Biochemist: The target is a phage integrase SAM-like domain-containing protein from Bacteroidales.

Target sequence: MKNHNDTVSAPEALTIEDSNQAAPNVIDPAPTAEETISEPSEYEVMRTNAIAKKNHVIQTKLEKALNYTKQTMVAYMSEEDLNRLYAYIVEYSSGDTLQKISPVKVDSQLKSIDIMYFGWNIGKAFGRKRVHTATFIKNVFAHTLRDLEISTIEHKMSHTESVCHIKLNGNLS

Starting minibinder: NIDELRAESQRIVQRIFRAKRELRRSGDGEDQERLKREIQALGRALFRVNSQIQEAAAAEAAAQ

Structure prediction before any mutation:
């Protein structure tokens, strides 16, 4: 007489041991929250720490980029536009493409090359490719850059990096 | 203190990310306008907090 009427709850322990896999009791339906009302596992601690470290790196880069933005742009932008630029830079820091944004206004003293230099420094802070950065500044500063193609912006940014002689504030005096 | 300001800045940034995700998923124009206003207000808050961080960092440097 065989155990044909078992509810299939029993034998996993032995089979799991043979397969050299993770703990046997976690192969199928994960435990409910009730039975996991315990301290976080070593893996969960590792995961939390890794996420925290990643967030710290991003936050440090963002803090520097926002400080640079304020120092560089506050003299050329209204408060409302600069606040919008801050939010756009946060969106840019995630790697996402900005969609349906309202361009910011800058004082006419800022020329296209000044905006490209600004964009270069922002993109460099986050390690972004030139085309990604060029797309960002063309959309955000469309009033100044509307007539330039992204490829033109990308090339001028690359050339400026090689020469690195144009600064935003150097054009005021 | 500067650590508390940085924690607040991080909270604001995370709220901007959440509001952006909600805005992408929103199909309701009224909801979209609310989210856009929220993001702009968060940008204002971030500007103030980041400025305070800069001032606090400069004050610590001067005291050294």

Structural biologist: Every structure here is modelled, and every verdict on binding is a prediction rather than a measurement.

Biochemist: What happens with binder Phe47 to Val?

Structural biologist: Phe47, on helix 2, rests against target Lys70, Leu82 and Tyr86. The predicted effect is strongly negative. The variant has no reliable placement, perhaps because valine cannot fill the ring's space.

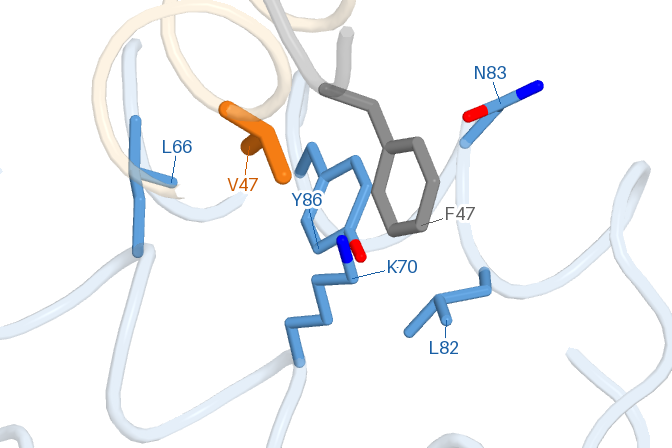
Phe47 to Val, with the old side chain gray, the new one orange, and target residues including Lys70, Leu82 and Tyr86 blue. Throughout, dashed lines are the polar contacts of just the one model drawn; the text counts only contacts that most of the models share.

Biochemist: And binder Gln40 to Glu?

Structural biologist: Gln40, on helix 2, lies against target Arg84. The predicted effect is positive, making this the best design so far. The binder shifts, and Glu40 touches target Arg84 and the like-charged Glu80, while binder Lys20 switches its salt bridge from target Asp96 to Glu91. An acid may suit Arg84, though the shift could also contribute.

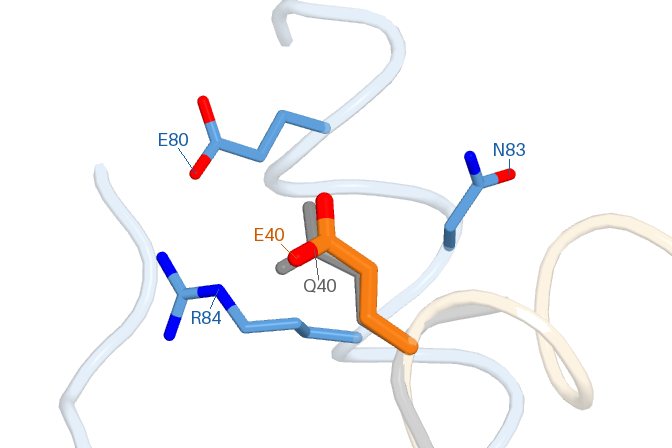
Gln40 to Glu by target Glu80, Asn83 and Arg84, with the old binder overlaid on the new pose.

Biochemist: Keeping Glu40, what about binder Ser51 to Leu?

Structural biologist: Ser51, on helix 2, hydrogen-bonds to target Lys70. This mutation has a large negative predicted effect. No convincing pose emerges; leucine cannot make that bond and may be too bulky.

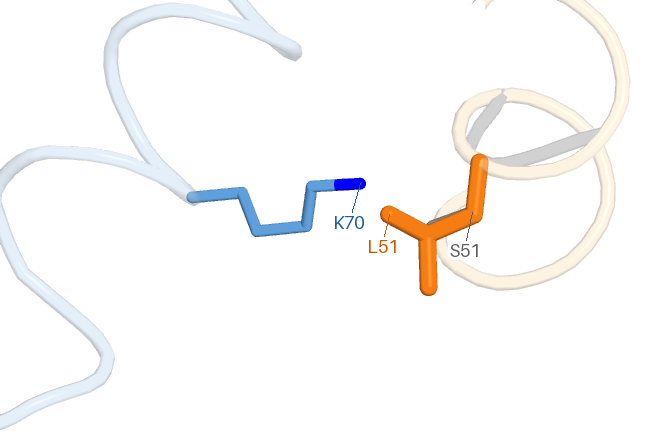
Ser51 to Leu by target Lys70, with the variant overlaid on the earlier pose.

Biochemist: What does binder Phe17 to Asn do?

Structural biologist: Phe17, on helix 1, covers target Val90 and Ser94. The predicted effect is neutral, so Phe17 stays. Asparagine only grazes both, while binder Asn50 gains contact with target Leu66. The ring appears dispensable.

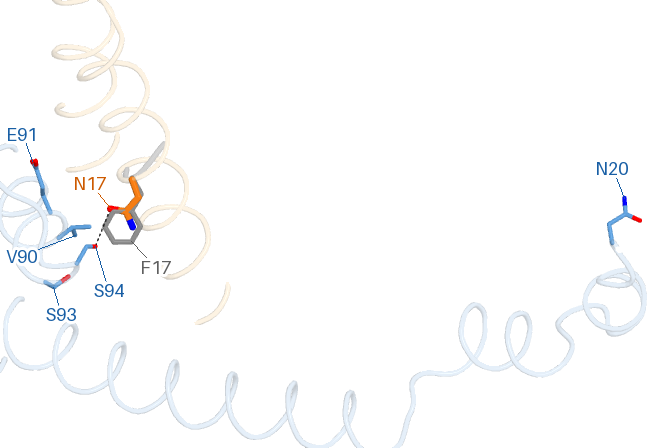
Phe17 to Asn, with target residues including Val90 and Ser94.

Biochemist: How about binder Phe47 to Ile?

Structural biologist: This replaces the ring against target Lys70, Leu82 and Tyr86, and the predicted effect is sharply negative. In a shifted pose, isoleucine touches target Leu82, Asn83 and Tyr86 but misses Lys70. As with valine, hydrophobicity alone seems insufficient.

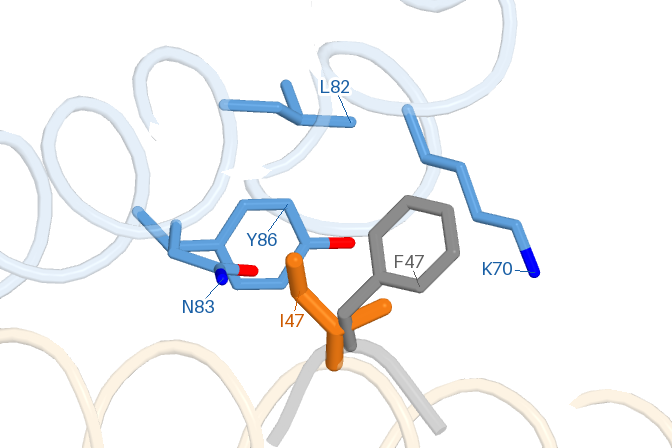
Phe47 to Ile among target Lys70, Leu82, Asn83 and Tyr86.

Biochemist: And binder Arg21 to Thr?

Structural biologist: Arg21, on helix 1, has no consistent target partner. The predicted effect is negligible, and arginine is retained. Threonine finds no partner either, which probably explains the indifference.

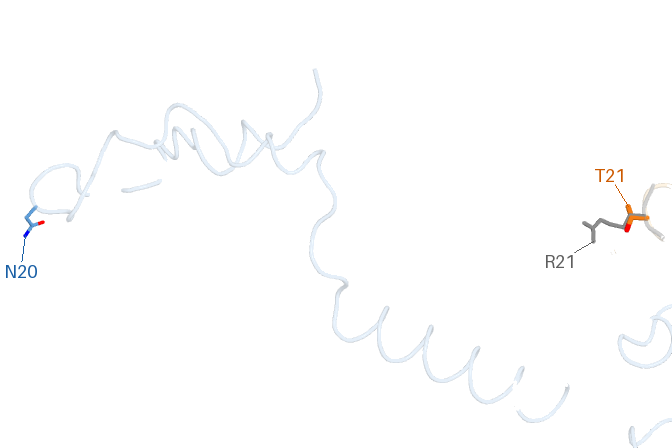
Arg21 to Thr, with target Asn20.

Biochemist: What comes of binder Arg44 to Ile?

Structural biologist: Arg44, on helix 2, leans on target Asn83. The prediction is heavily negative, with no dependable docking. A short, branched hydrophobe may be ill suited to that polar neighbor.

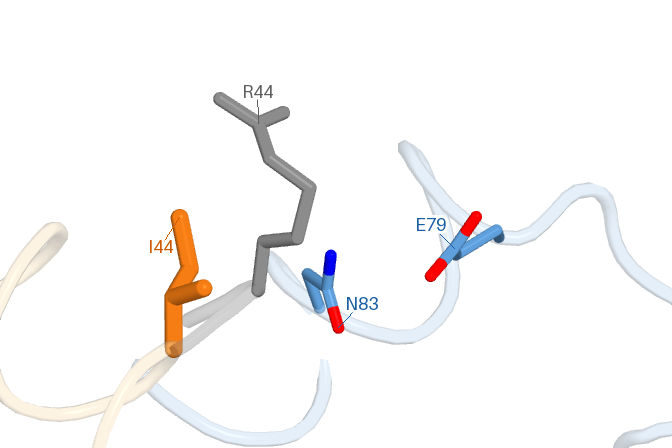
Arg44 to Ile near target Glu79 and Asn83.

Biochemist: What about binder Arg6 to Asp?

Structural biologist: Arg6, on helix 1, makes a salt bridge with target Glu63 and a backbone hydrogen bond with target Gln59. A strongly negative effect is predicted. The binder's placement becomes uncertain, plausibly because attraction to Glu63 turns into repulsion.

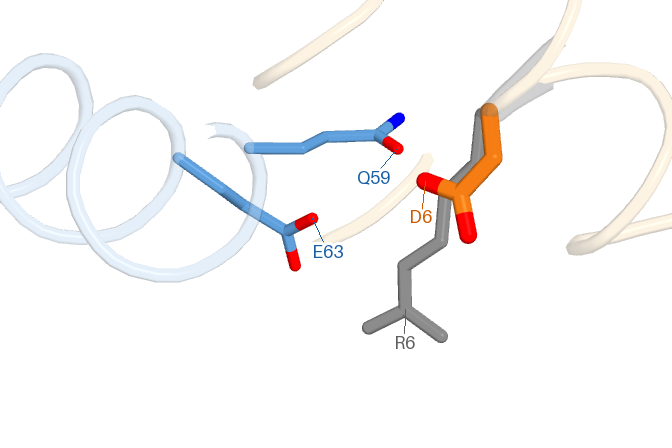
Arg6 to Asp by target Gln59 and Glu63, with the variant overlaid on the earlier pose.

Biochemist: And binder Asn50 to Gln?

Structural biologist: Asn50, on helix 2, only brushes target Glu63, Leu66, Asn67 and Tyr86. Here the predicted effect is positive, and this becomes the best design so far. Glutamine settles against Leu66 and Tyr86, probably helped by its extra methylene. The pose also shifts, separating binder Glu40 from target Glu80's charge but costing binder Arg6 its backbone hydrogen bond.

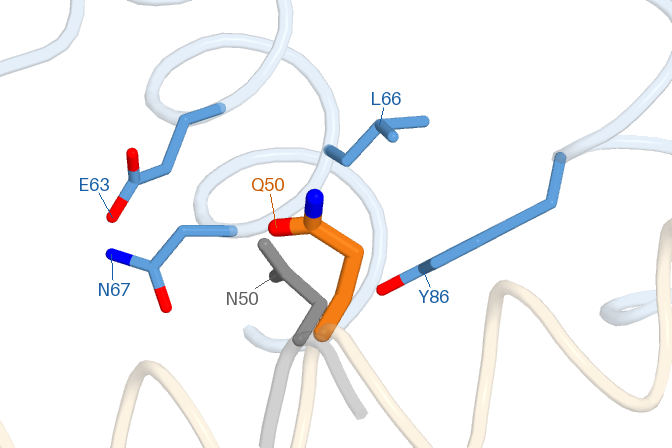
Asn50 to Gln among target Glu63, Leu66, Asn67 and Tyr86.

Biochemist: With Glu40 and Gln50 in place, what does binder Gly43 to Asn do?

Structural biologist: Gly43, on helix 2, skims target Asn83, Tyr86 and Ala87. The predicted effect is very negative. Asparagine contacts Ala87, but binder Val13 and Ile16 lose target Val90, and binder Glu40 loses target Arg84. The added side chain likely wedges the surfaces apart.

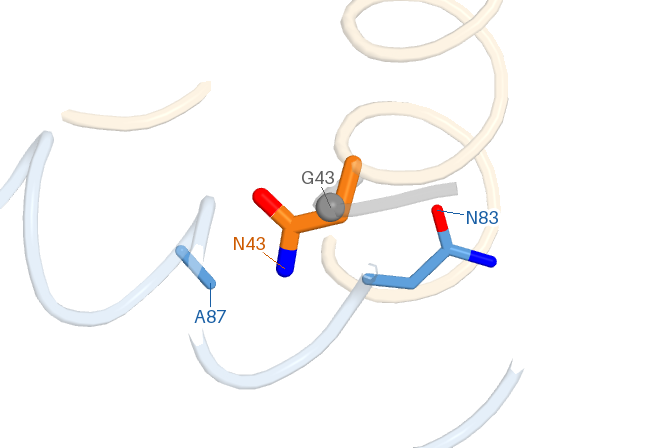
Gly43 to Asn beside target Asn83 and Ala87.

Biochemist: How does binder Lys20 to Met fare?

Structural biologist: Lys20, on helix 1, lies along target Glu91 and pairs with its charge. The effect is predicted to be positive, giving a new best design so far. Methionine nestles among target Ala87, Tyr88, Glu91 and Leu98, a largely nonpolar patch that seems to suit a flexible hydrophobe. Binder Leu23 reaches target Ile101, and binder Arg24 takes over the Glu91 salt bridge and touches target Gln99. However, binder Val13 loses target Leu62, and binder Gln50 loses target Tyr86.

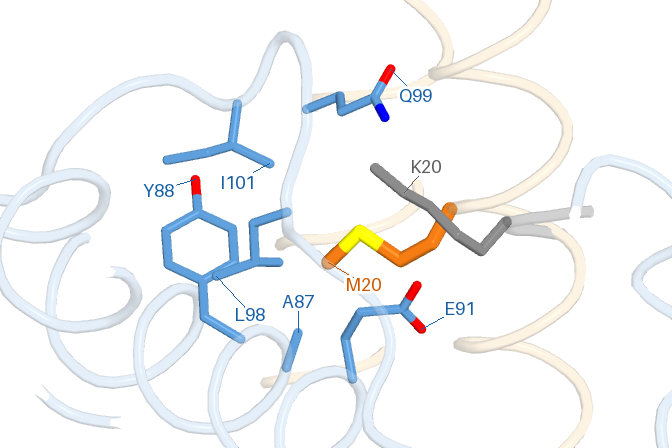
Lys20 to Met, with target residues including Ala87, Tyr88, Glu91 and Leu98.

Biochemist: Carrying Met20 forward too, what about binder Arg6 to Tyr?

Structural biologist: Arg6 still pairs with target Glu63. The predicted effect is large and negative. The binder docks differently, with tyrosine against target Glu80. Both aspartate and tyrosine remove the positive charge, suggesting that the salt bridge helps position the binder.

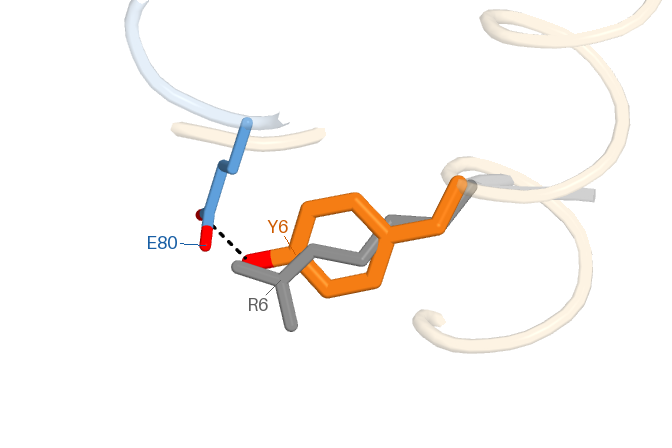
Arg6 to Tyr by target Glu80, with the old binder overlaid on the new pose.

Biochemist: And binder Phe47 to Leu?

Structural biologist: Phe47 still sits against target Lys70, Leu82 and Tyr86. The prediction comes out strongly negative. The binder adopts another pose, putting leucine on target Ala87, Tyr88 and Glu91. Together with valine and isoleucine, this suggests the original site prefers a broad aromatic ring.

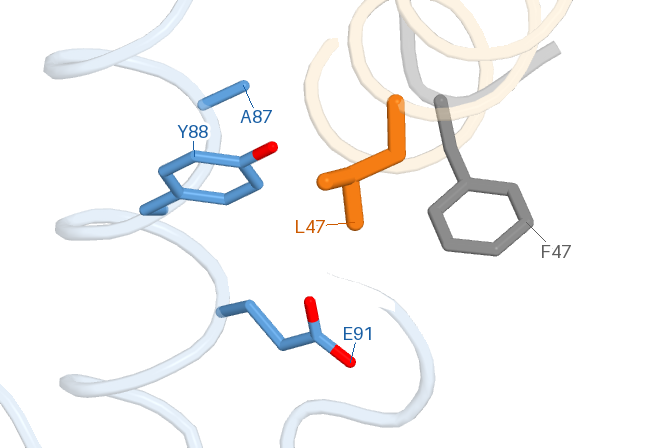
Phe47 to Leu by target Ala87, Tyr88 and Glu91, with the old binder overlaid on the new pose.

Biochemist: What happens with binder Arg21 to Asp?

Structural biologist: Arg21 makes no lasting target contact. The predicted effect is severely negative. The pose changes, yet aspartate has no steady partner either, so contacts do not explain it. Since threonine is tolerated in an earlier design, the added negative charge may be responsible.

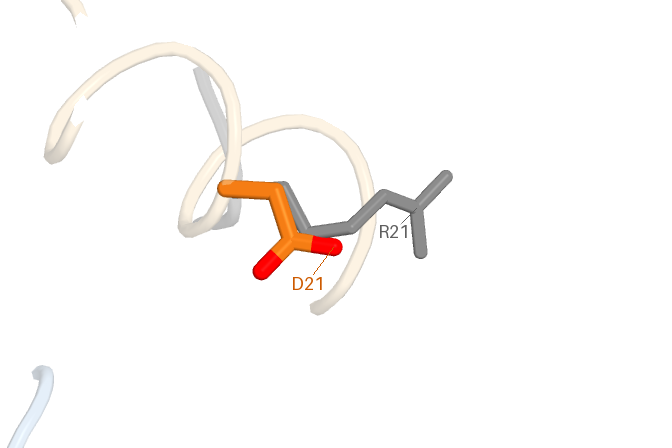
Arg21 to Asp, with the old binder overlaid on the new pose and no target residue near enough to draw.

Biochemist: How about binder Glu40 to Lys?

Structural biologist: Glu40 touches target Glu80, Asn83 and Arg84, hydrogen-bonding to Asn83. A large negative effect is predicted. The binder sits differently, and lysine holds no stable target contact. Repulsion from Arg84 would fit the preference for glutamate over glutamine and lysine.

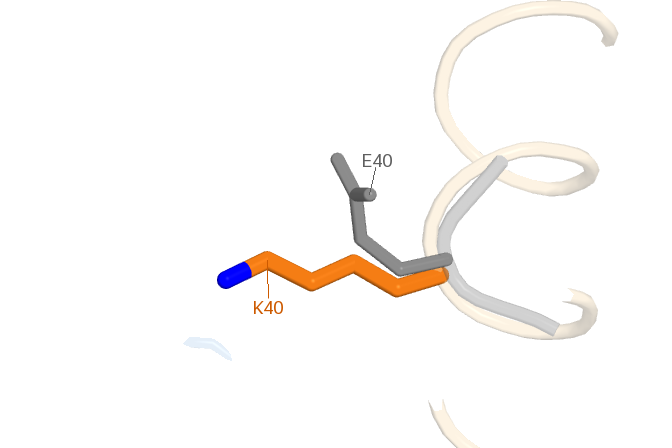
Glu40 to Lys, with the old binder overlaid on the new pose and no target residue near enough to draw.

Biochemist: And binder Arg44 to Lys?

Structural biologist: Arg44 rests on target Asn83. The predicted effect is neutral, so arginine stays. Lysine keeps that contact; binder Arg24 and Glu40 gain salt bridges to target Asp96 and Arg84, respectively, and binder Gln50 regains target Tyr86, without net benefit. Unlike isoleucine, lysine preserves reach and charge, which may suffice.

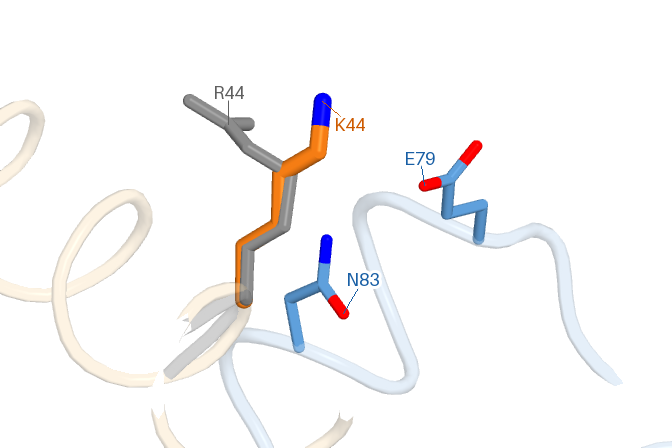
Arg44 to Lys near target Glu79 and Asn83.

Biochemist: What does binder Lys36 to Pro do?

Structural biologist: Lys36, on helix 2, hydrogen-bonds to Ser102 in a target loop. The predicted effect is strongly negative. Proline meets target Gln59 in a different pose. It lacks lysine's hydrogen-bond donor and may also distort the helix.

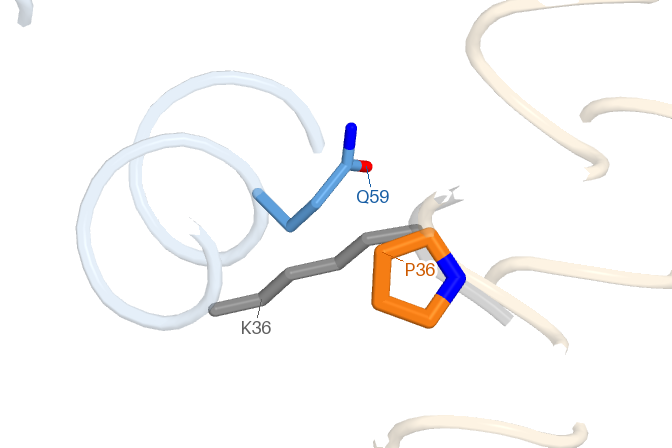
Lys36 to Pro by target Gln59, with the old binder overlaid on the new pose.

Biochemist: Which design is best overall?

Structural biologist: The one combining Gln40 to Glu, Asn50 to Gln and Lys20 to Met. It is predicted to bind far better than the start, with a confidently modelled interface.

Final sequence: NIDELRAESQRIVQRIFRAMRELRRSGDGEDQERLKREIEALGRALFRVQSQIQEAAAAEAAAQ

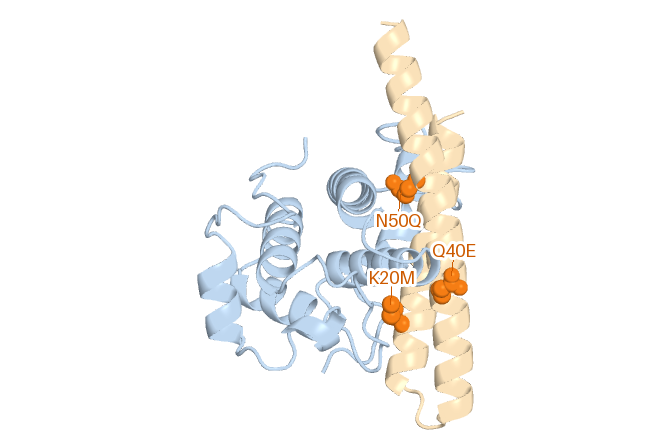
The whole final complex, with the target pale blue, the binder pale orange and the mutated side chains as orange spheres.

Biochemist: So what does this target want from a binder?

Structural biologist: The predictions favor a hydrophobic center: binder Phe47 against target Lys70, Leu82 and Tyr86, and binder Met20 in the patch around target Tyr88 and Leu98. Binder Val13, Ile16 and Leu46 add nonpolar contacts, though no variant tests them.

Around that center, they favor a positive residue at binder position 6 for target Glu63, glutamate at 40 near target Asn83 and Arg84, and glutamine at 50 reaching target Leu66. Binder position 44 accepts arginine or lysine, while small Gly43 and hydrogen-bonding Ser51 and Lys36 appear worth keeping.

On the binder, they disfavor aliphatic replacements at 44, 47 or 51, added bulk at 43, proline at 36, and charge reversals at 6, 40 or even 21, which has no steady target partner.